# A nanobody against a toxin-antitoxin repressor from Ferranicluibacter rubi

The binder covers a surface of strands, bordered by loops and part of a helix, on the cytotoxic translational repressor of a Ferranicluibacter rubi toxin-antitoxin stability system. Nonpolar side chains lie here among charged ones.

Target sequence: MKRVAYSKQAESYLKRVQPRRRKAIVEKIEAYARGESVDAKPLKGGAMVRIRIGGDRAIVDSLTALVIVVKVGPRGDVYKE

Starting nanobody: QVQLVESGGRLVQTGGSLRLSCAASGDTSNIHAMGWFRQAPGKEREFVAAIILDNDSTYYADSVAGRFTISRDNAKNTVALQMNSLKPEDTAIYYCAALSVDSSGRGKYYWGQGTQVTVSS

Predicted structure:
Amino acid sequence: MKRVAYSKQAESYLKRVQPRRRKAIVEKIEAYARGESVDAKPLKGGAMVRIRIGGDRAIVDSLTALVIVVKVGPRGDVYKE
Amino acid sequence: QVQLVESGGRLVQTGGSLRLSCAASGDTSNIHAMGWFRQAPGKEREFVAAIILDNDSTYYADSVAGRFTISRDNAKNTVALQMNSLKPEDTAIYYCAALSVDSSGRGKYYWGQGTQVTVSS
Repeated sequence: MKRVAYSKQAESYLKRVQPRRRKAIVEKIEAYARGESVDAKPLKGGAMVRIRIGGDRAIVDSLTALVIVVKVGPRGDVYKE
Repeated sequence: QVQLVESGGRLVQTGGSLRLSCAASGDTSNIHAMGWFRQAPGKEREFVAAIILDNDSTYYADSVAGRFTISRDNAKNTVALQMNSLKPEDTAIYYCAALSVDSSGRGKYYWGQGTQVTVSS
């Protein structure tokens, strides 16, 4: 299982969203870190994956032992590709 | 582009200490995390430690927790790995790594050339 690390932007967003959305985001990212199937799309350039969590998106990387959540937010605020 | 330069690897005795340094140069404005990996002969590259640059959170492999400390050195985008209580199994080439993510969400890993750490019994 890979460890999950959050950027400052991701931490701030998670603190201010509704608890139900926060729980859904965290659960999905942790499932990804365990290697479980999630709604995820590799981004062009190869190092990043976008995970869809309802109306939210997370951009994560996957170092050998870490999943770094670089950015999370609603659809319109998170760049893809 | 980002260039990473490691320094500090050398031969030390069991129980000794060593400090590695890694400086990032070039287009460093988008670096989100820096860290250290290592590779011993005949083994896969393994994670050692990482620091998230916007909040200074640190993460360690279980095999080094309590003995190694990652920190920012004297300048932004420079990191150090303080290695204490060294053991022969810490012998490896240590690589600095950086994760850069641009404004379009494209991420790229950058790797240094590595610095050899050898721990004698």

Residues are numbered sequentially along each chain, without an antibody numbering scheme. All structures and binding outcomes below come from computation, not measurement. Each step makes substitutions in the reference, the best design so far, which at first is the starting nanobody.

## Step 1: Asp54→Glu/Tyr109→Gln

Predicted affinity decreases. In the reference, Asp54 of CDR2 rests against target Ser7 and Lys8 and hydrogen-bonds to the Lys8 backbone. Tyr109 of CDR3 lies against target Ala47, Asp61 and Leu63, hydrogen-bonding to Asp61. The variant cannot be placed reliably, but glutamine plausibly offers too little surface to replace the ring.

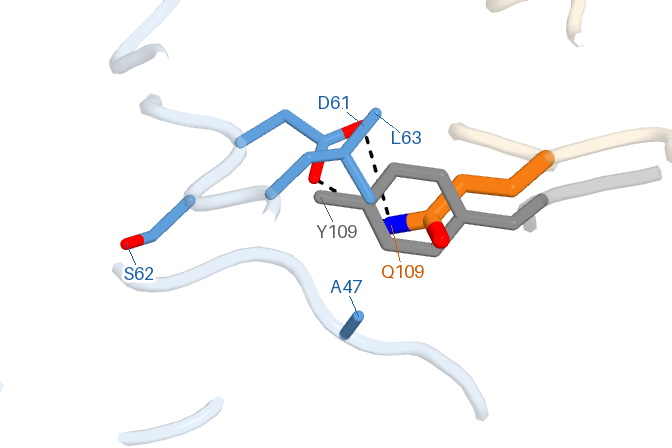
Tyr109→Gln near target Ala47, Asp61 and Leu63, with the old side chain gray, the new one orange and target residues blue. Each close-up shows one of several predicted models, with close polar atoms joined by dashes; the text follows the consensus of the predictions, so the two can differ.

## Step 2: Ile52→Ser/Leu99→Tyr/Gly105→Asp

These substitutions are predicted to impair binding. Binder Ile52 contacts target Ala5 and Ile68, Leu99 contacts target Asp61 and Ile68, and Gly105 only grazes the surface. No dependable model emerges, though serine would sacrifice nonpolar surface and tyrosine might crowd its site.

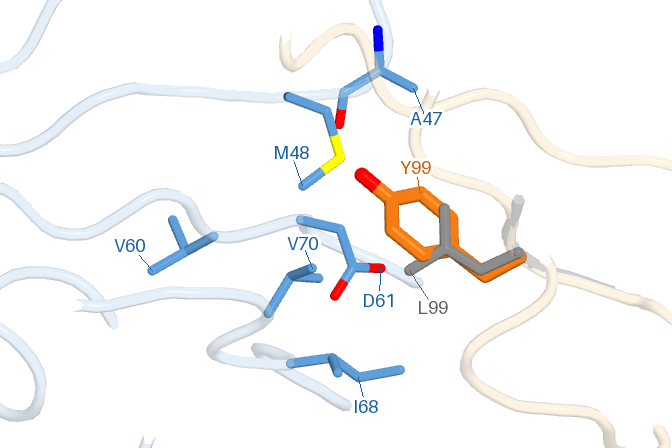
Leu99→Tyr, overlaid on the earlier design's pose, near target Met48, Asp61 and Ile68.

## Step 3: Asp54→Tyr/Tyr59→His/Val101→Asn

The combination is predicted to destabilize the complex. Binder Tyr59 covers target Ala5 and Leu66, while Val101 meets target Met48 and Val70. More polar replacements may suit these greasy partners poorly, but the new contacts are uncertain and the effect of binder Tyr54 cannot be separated.

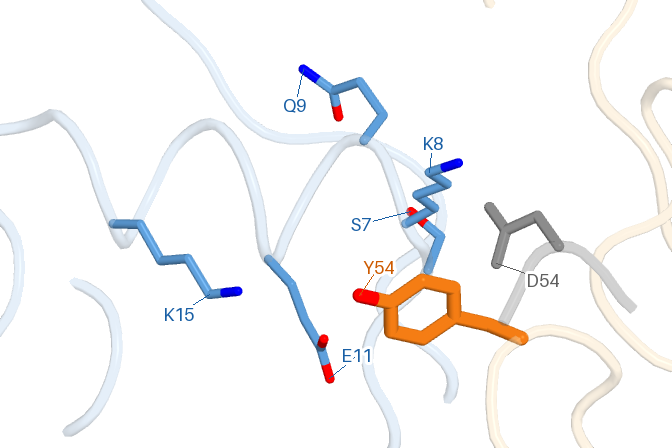
Asp54→Tyr beside target Ser7, Lys8 and Glu11.

## Step 4: Asp54→Asn/Leu99→Met

Binding is predicted to suffer, although both substitutions are conservative. Asparagine removes a charge beside target Lys8, and methionine puts a flexible, unbranched chain against target Ile68. With the variant's position unresolved, contacts do not explain the loss.

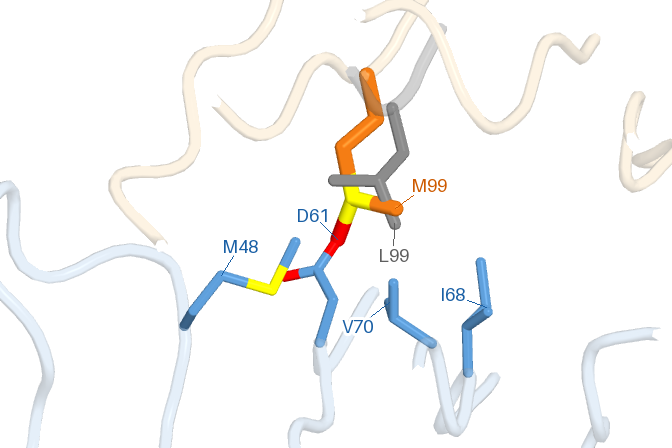
Leu99→Met among target Met48, Asp61, Ile68 and Val70.

## Step 5: Leu99→Phe/Tyr109→Ala

This pair is predicted to be damaging. Both CDR3 positions originally touch target Asp61. Alanine gives up the tyrosine's hydrogen bond and most of its cover over target Leu63, and a ring at binder position 99 apparently does not compensate. The binding arrangement remains undetermined.

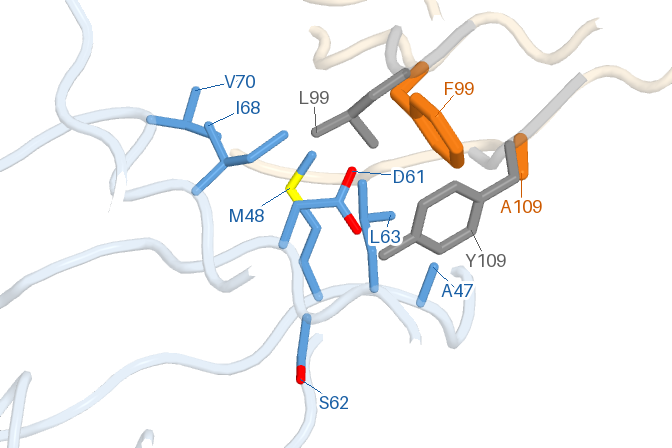
Leu99→Phe/Tyr109→Ala near target Asp61, Leu63 and Ile68.

## Step 6: Asn55→Phe/Ser103→Val

Predicted affinity decreases with these substitutions. Binder Asn55 hydrogen-bonds to target Glu11 and the backbone of target Tyr6, whereas Ser103 merely brushes target Tyr79. A phenyl ring cannot make those bonds, a possible cause that the uncertain model cannot confirm.

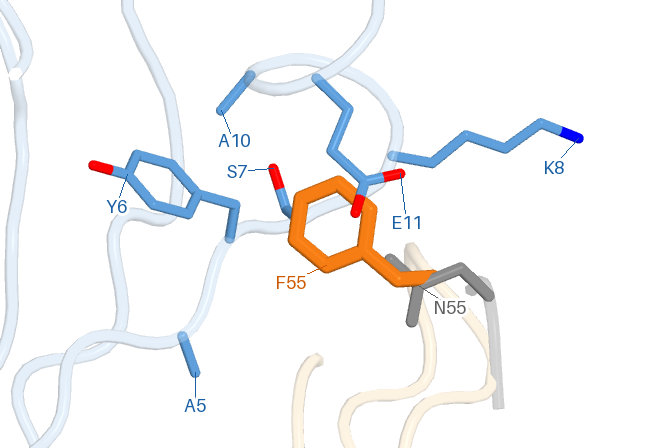
Asn55→Phe, superimposed on the earlier design's pose, beside target Tyr6 and Glu11.

## Step 7: Ser103→Arg/Ser104→Gly/Arg106→Pro

Together these are predicted to impair binding. The original CDR3 residues make only glancing contacts, the serines with target Tyr79 and the arginine with target Lys44 and Met48. The variant has no trustworthy placement, and such light contacts do not account for the result.

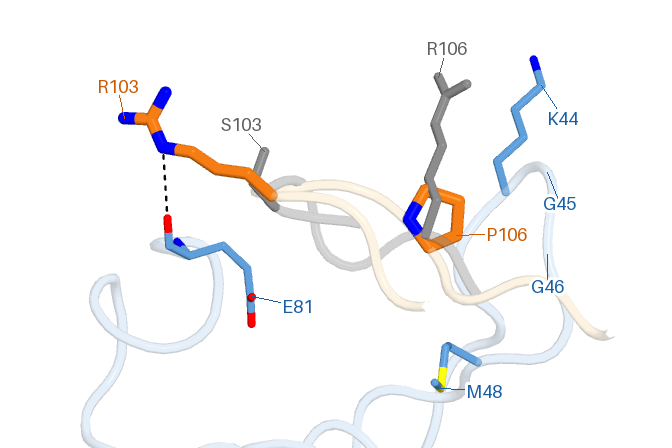
Ser103→Arg/Arg106→Pro near target Lys44, Met48 and Glu81.

## Step 8: Ile52→Arg/Asp54→Glu/Gly105→Tyr

The predicted effect is destabilizing. Arginine brings a charge to the binder position facing nonpolar target Ala5 and Ile68, glutamate lengthens the side chain beside target Lys8, and tyrosine adds bulk to CDR3. Any could contribute, since the new contacts are unresolved.

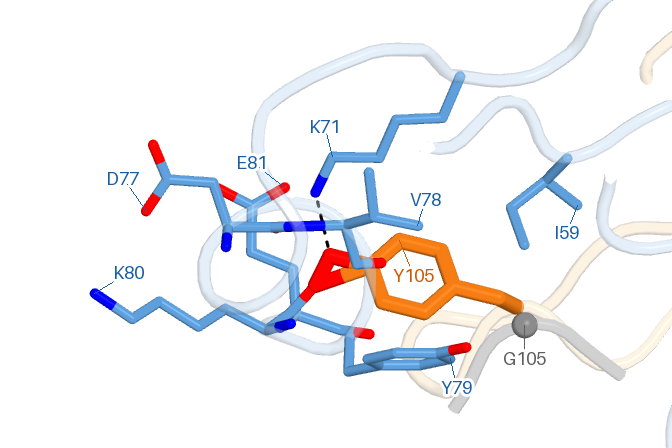
Gly105→Tyr near target Ile59, Lys71 and Tyr79.

## Step 9: Tyr59→Leu/Tyr109→Thr

Replacing both tyrosines is predicted to be damaging. The binder loses one ring over target Ala5 and Leu66 and another over target Leu63. Smaller side chains probably cover these patches less well, although no reliable structure shows it.

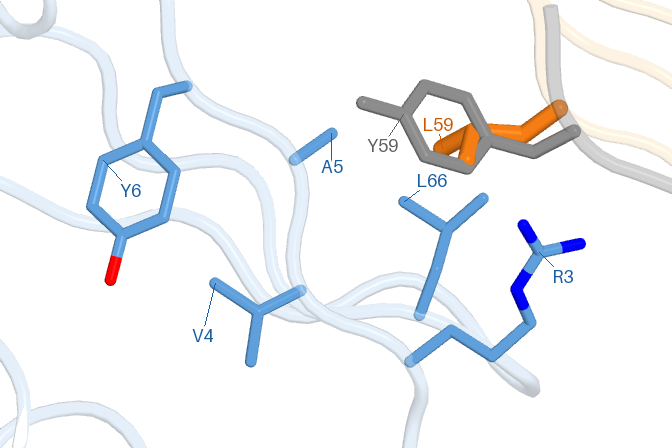
Tyr59→Leu beside target Arg3, Ala5 and Leu66.

## Step 10: Val101→His/Tyr109→Val

Here predicted affinity decreases, and the binding mode is unclear. Histidine introduces a polar ring where the binder meets target Met48 and Val70. Valine at position 109 is hydrophobic but may be too short to cover target Leu63 as tyrosine does.

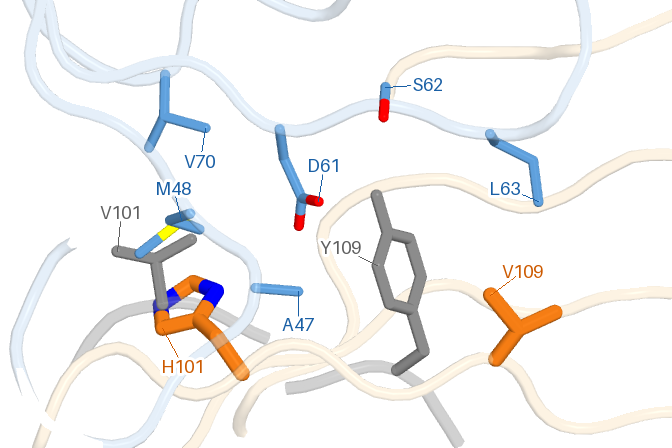
Val101→His/Tyr109→Val near target Met48, Asp61, Leu63 and Val70.

## Step 11: Asp54→Glu/Tyr59→Met/Leu99→Val

The set is predicted to impair binding, so the starting nanobody remains the reference. Methionine removes the flat ring over target Leu66, valine shortens the reach toward target Ile68, and glutamate may disturb the bond to target Lys8. Without a credible model, these remain inferences.

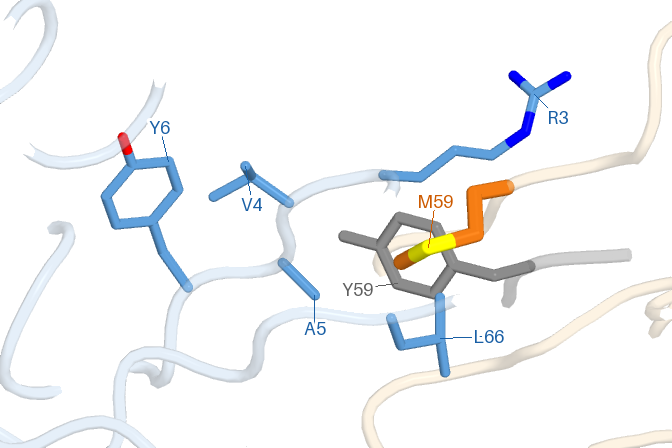
Tyr59→Met beside target Ala5 and Leu66.

## Step 12: His32→Ile/Asp54→Phe

Predicted affinity increases, and the variant becomes the reference. Binder Phe54 forfeits the hydrogen bond to target Lys8 but lies against target Ser7, Lys8 and now Glu11. In CDR1, His32 pressed on target Val70, while Ile32 lightly touches target Ser7, Ile68 and Val70.

Elsewhere, the backbone of binder Ser103 gains a hydrogen bond to target Lys71. Binder Ile52 loses target Ile68, and Asn55 and Tyr60 lose their bonds to target Tyr6 and Arg3, respectively. Broader packing by the ring may outweigh these losses, but neither substitution is tested alone, and the similar Tyr54 accompanied a decrease in step 3.

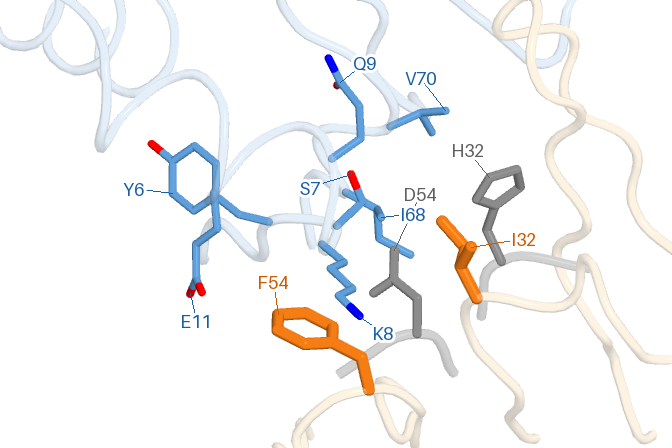
His32→Ile/Asp54→Phe near target Ser7, Lys8, Glu11 and Val70.

## Step 13: Ile52→Tyr/Leu99→Trp/Val101→Glu

These substitutions are predicted to destabilize the complex severely. In the reference, the three binder residues meet target Ala5, Ile68 and Val70, respectively. Two large rings and a charge probably fit this nonpolar strip badly, and no convincing arrangement is found.

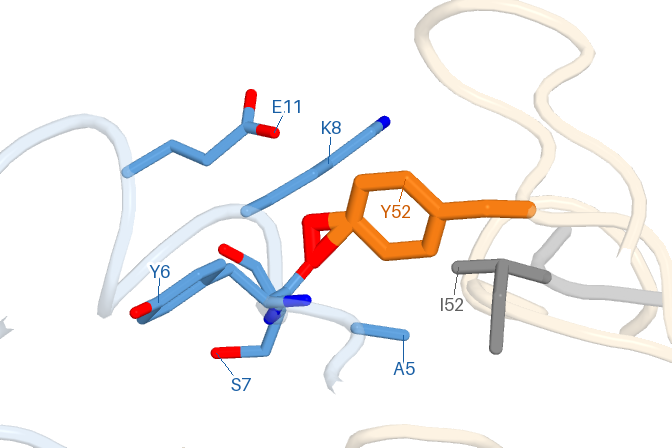
Ile52→Tyr near target Ala5, Tyr6 and Ser7.

## Step 14: Asn55→Ala/Tyr59→Asp

Predicted affinity decreases sharply. Binder Asn55 now only skims target Glu11, whereas Tyr59 still covers target Ala5 and Leu66. Trading that ring for a short carboxylate seems the likelier cause, although the new contacts are unknown.

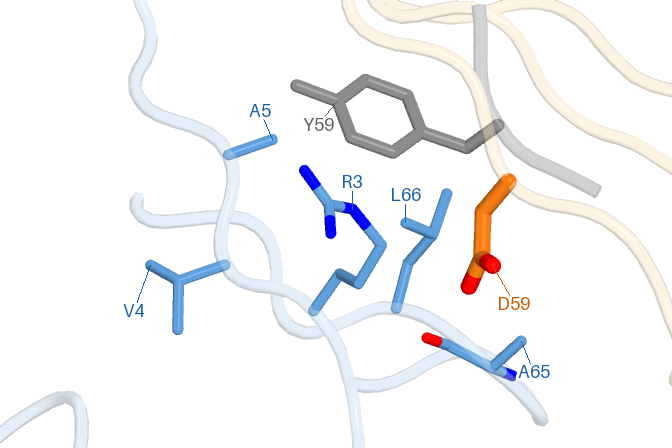
Tyr59→Asp beside target Arg3, Ala5 and Leu66.

## Step 15: Arg106→Pro/Lys108→Gln/Tyr109→Trp

This combination is predicted to improve binding greatly and is carried forward. Binder Arg106 only grazed target Glu81, while Pro106 settles against target Leu43. Gln108 brushes target Met48, where lysine had no lasting contact. Trp109 gives up tyrosine's packing and hydrogen bond with target Asp61, keeps target Leu63 and reaches target Thr64 and Ile68.

Binder Phe37, Ile52 and Val101 also gain packing on target Leu63, Ile68 and Lys71, respectively. Wider nonpolar coverage is a plausible explanation, and shedding two positive charges may help near the target's lysines. Pro106 also appeared in step 7, so any benefit from it seems to depend on context.

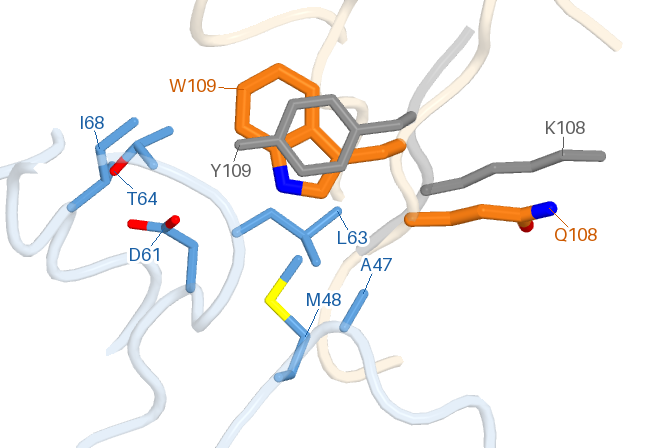
Lys108→Gln/Tyr109→Trp near target Met48, Leu63, Thr64 and Ile68.

## Step 16: Leu99→Ile/Ser104→Gly

The pair is predicted to be advantageous and enters the reference. Binder Ile99 keeps leucine's contacts with target Met48 and Ile68 and adds target Val70, which binder Val101 releases. Ser104 lightly touched target Lys71 and Lys80, whereas Gly104 forms a backbone-to-backbone hydrogen bond with Lys80. Binder Asp102 and Ser103 lose their backbone bonds to target Lys71.

Isoleucine's branching may fit the patch better, and glycine may let the loop turn closer, although it did not rescue step 7. Their contributions cannot be separated.

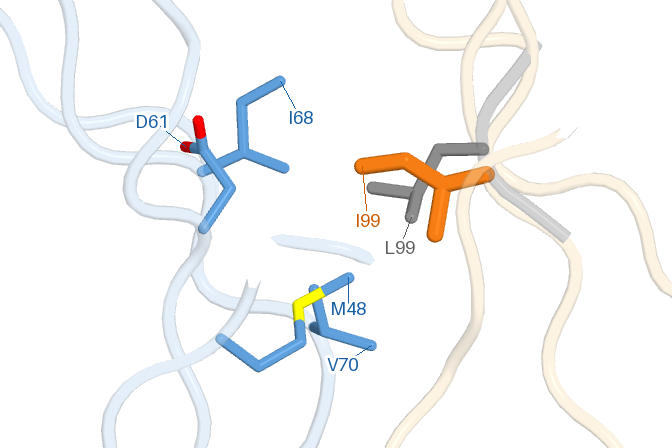
Leu99→Ile among target Met48, Ile68 and Val70.

## Step 17: Asp102→Glu/Gly105→Ile

These substitutions are predicted to impair binding and are not retained. Binder position 102 grazes target Lys71 with either acid. The Gly105 backbone hydrogen-bonds to that lysine, but Ile105 only brushes it and target Tyr79. Binder Gly104 also loses its bond to target Lys80, and Pro106 its packing on target Ile59. A side chain at position 105 probably disturbs the loop's fit.

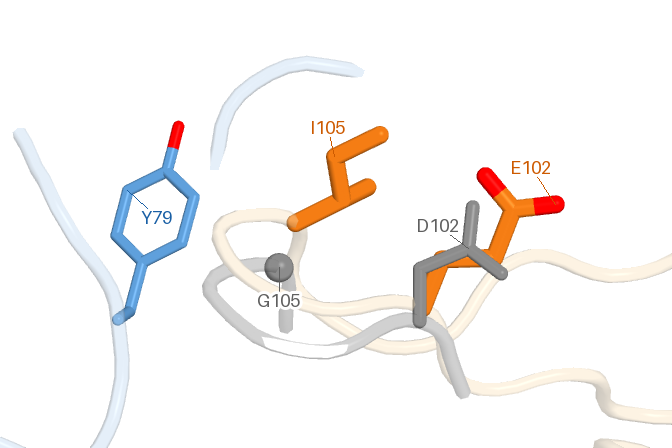
Asp102→Glu/Gly105→Ile near target Tyr79.

## The final design

The best design is that of step 16, carrying His32→Ile/Asp54→Phe/Leu99→Ile/Ser104→Gly/Arg106→Pro/Lys108→Gln/Tyr109→Trp. Its interface is modelled with confidence, and its predicted affinity is far above that of the starting nanobody.

Final sequence: QVQLVESGGRLVQTGGSLRLSCAASGDTSNIIAMGWFRQAPGKEREFVAAIILFNDSTYYADSVAGRFTISRDNAKNTVALQMNSLKPEDTAIYYCAAISVDSGGPGQWYWGQGTQVTVSS

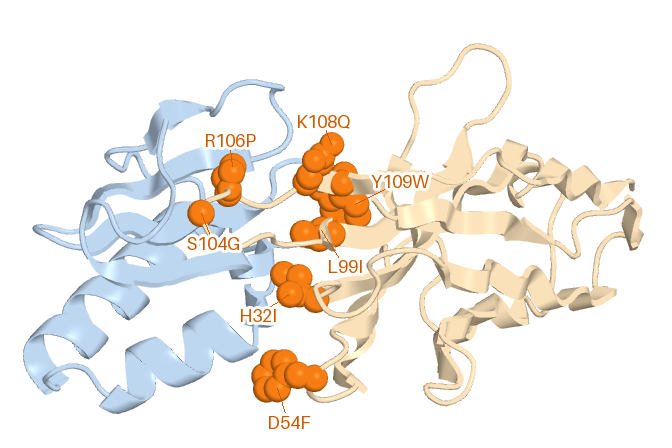
The final complex, with the target pale blue, the binder pale orange and side chains that differ from the start as orange spheres.

## What this target wants from a binder

The predictions favor compact, branched hydrophobic side chains over the target's strands: binder Ile32 on Val70, Ile52 on Ala5 and Ile68, and Ile99 on Met48, Ile68 and Val70. Aromatic rings suit the surrounding surface. Binder Phe54 covers target Ser7, Lys8 and Glu11, Tyr59 covers target Arg3, Ala5 and Leu66, and Trp109 covers target Asp61, Leu63 and Thr64. Framework residues Phe37, Phe47 and Trp111 complete the packing on the target loop from Leu63 to Leu66.

In CDR3, the models favor glycines at 104 and 105, whose backbones bond to target Lys80 and Lys71. Binder Val101 rests on that same Lys71, and Pro106 on target Leu43, Ile59 and Tyr79.

The predictions argue against polar or charged residues at binder positions 52 and 101, rings at 99, loss of the large ring at 59 or 109, and any side chain at 105. Because every step combines substitutions, these preferences are inferred from groups, and none is established for a single position.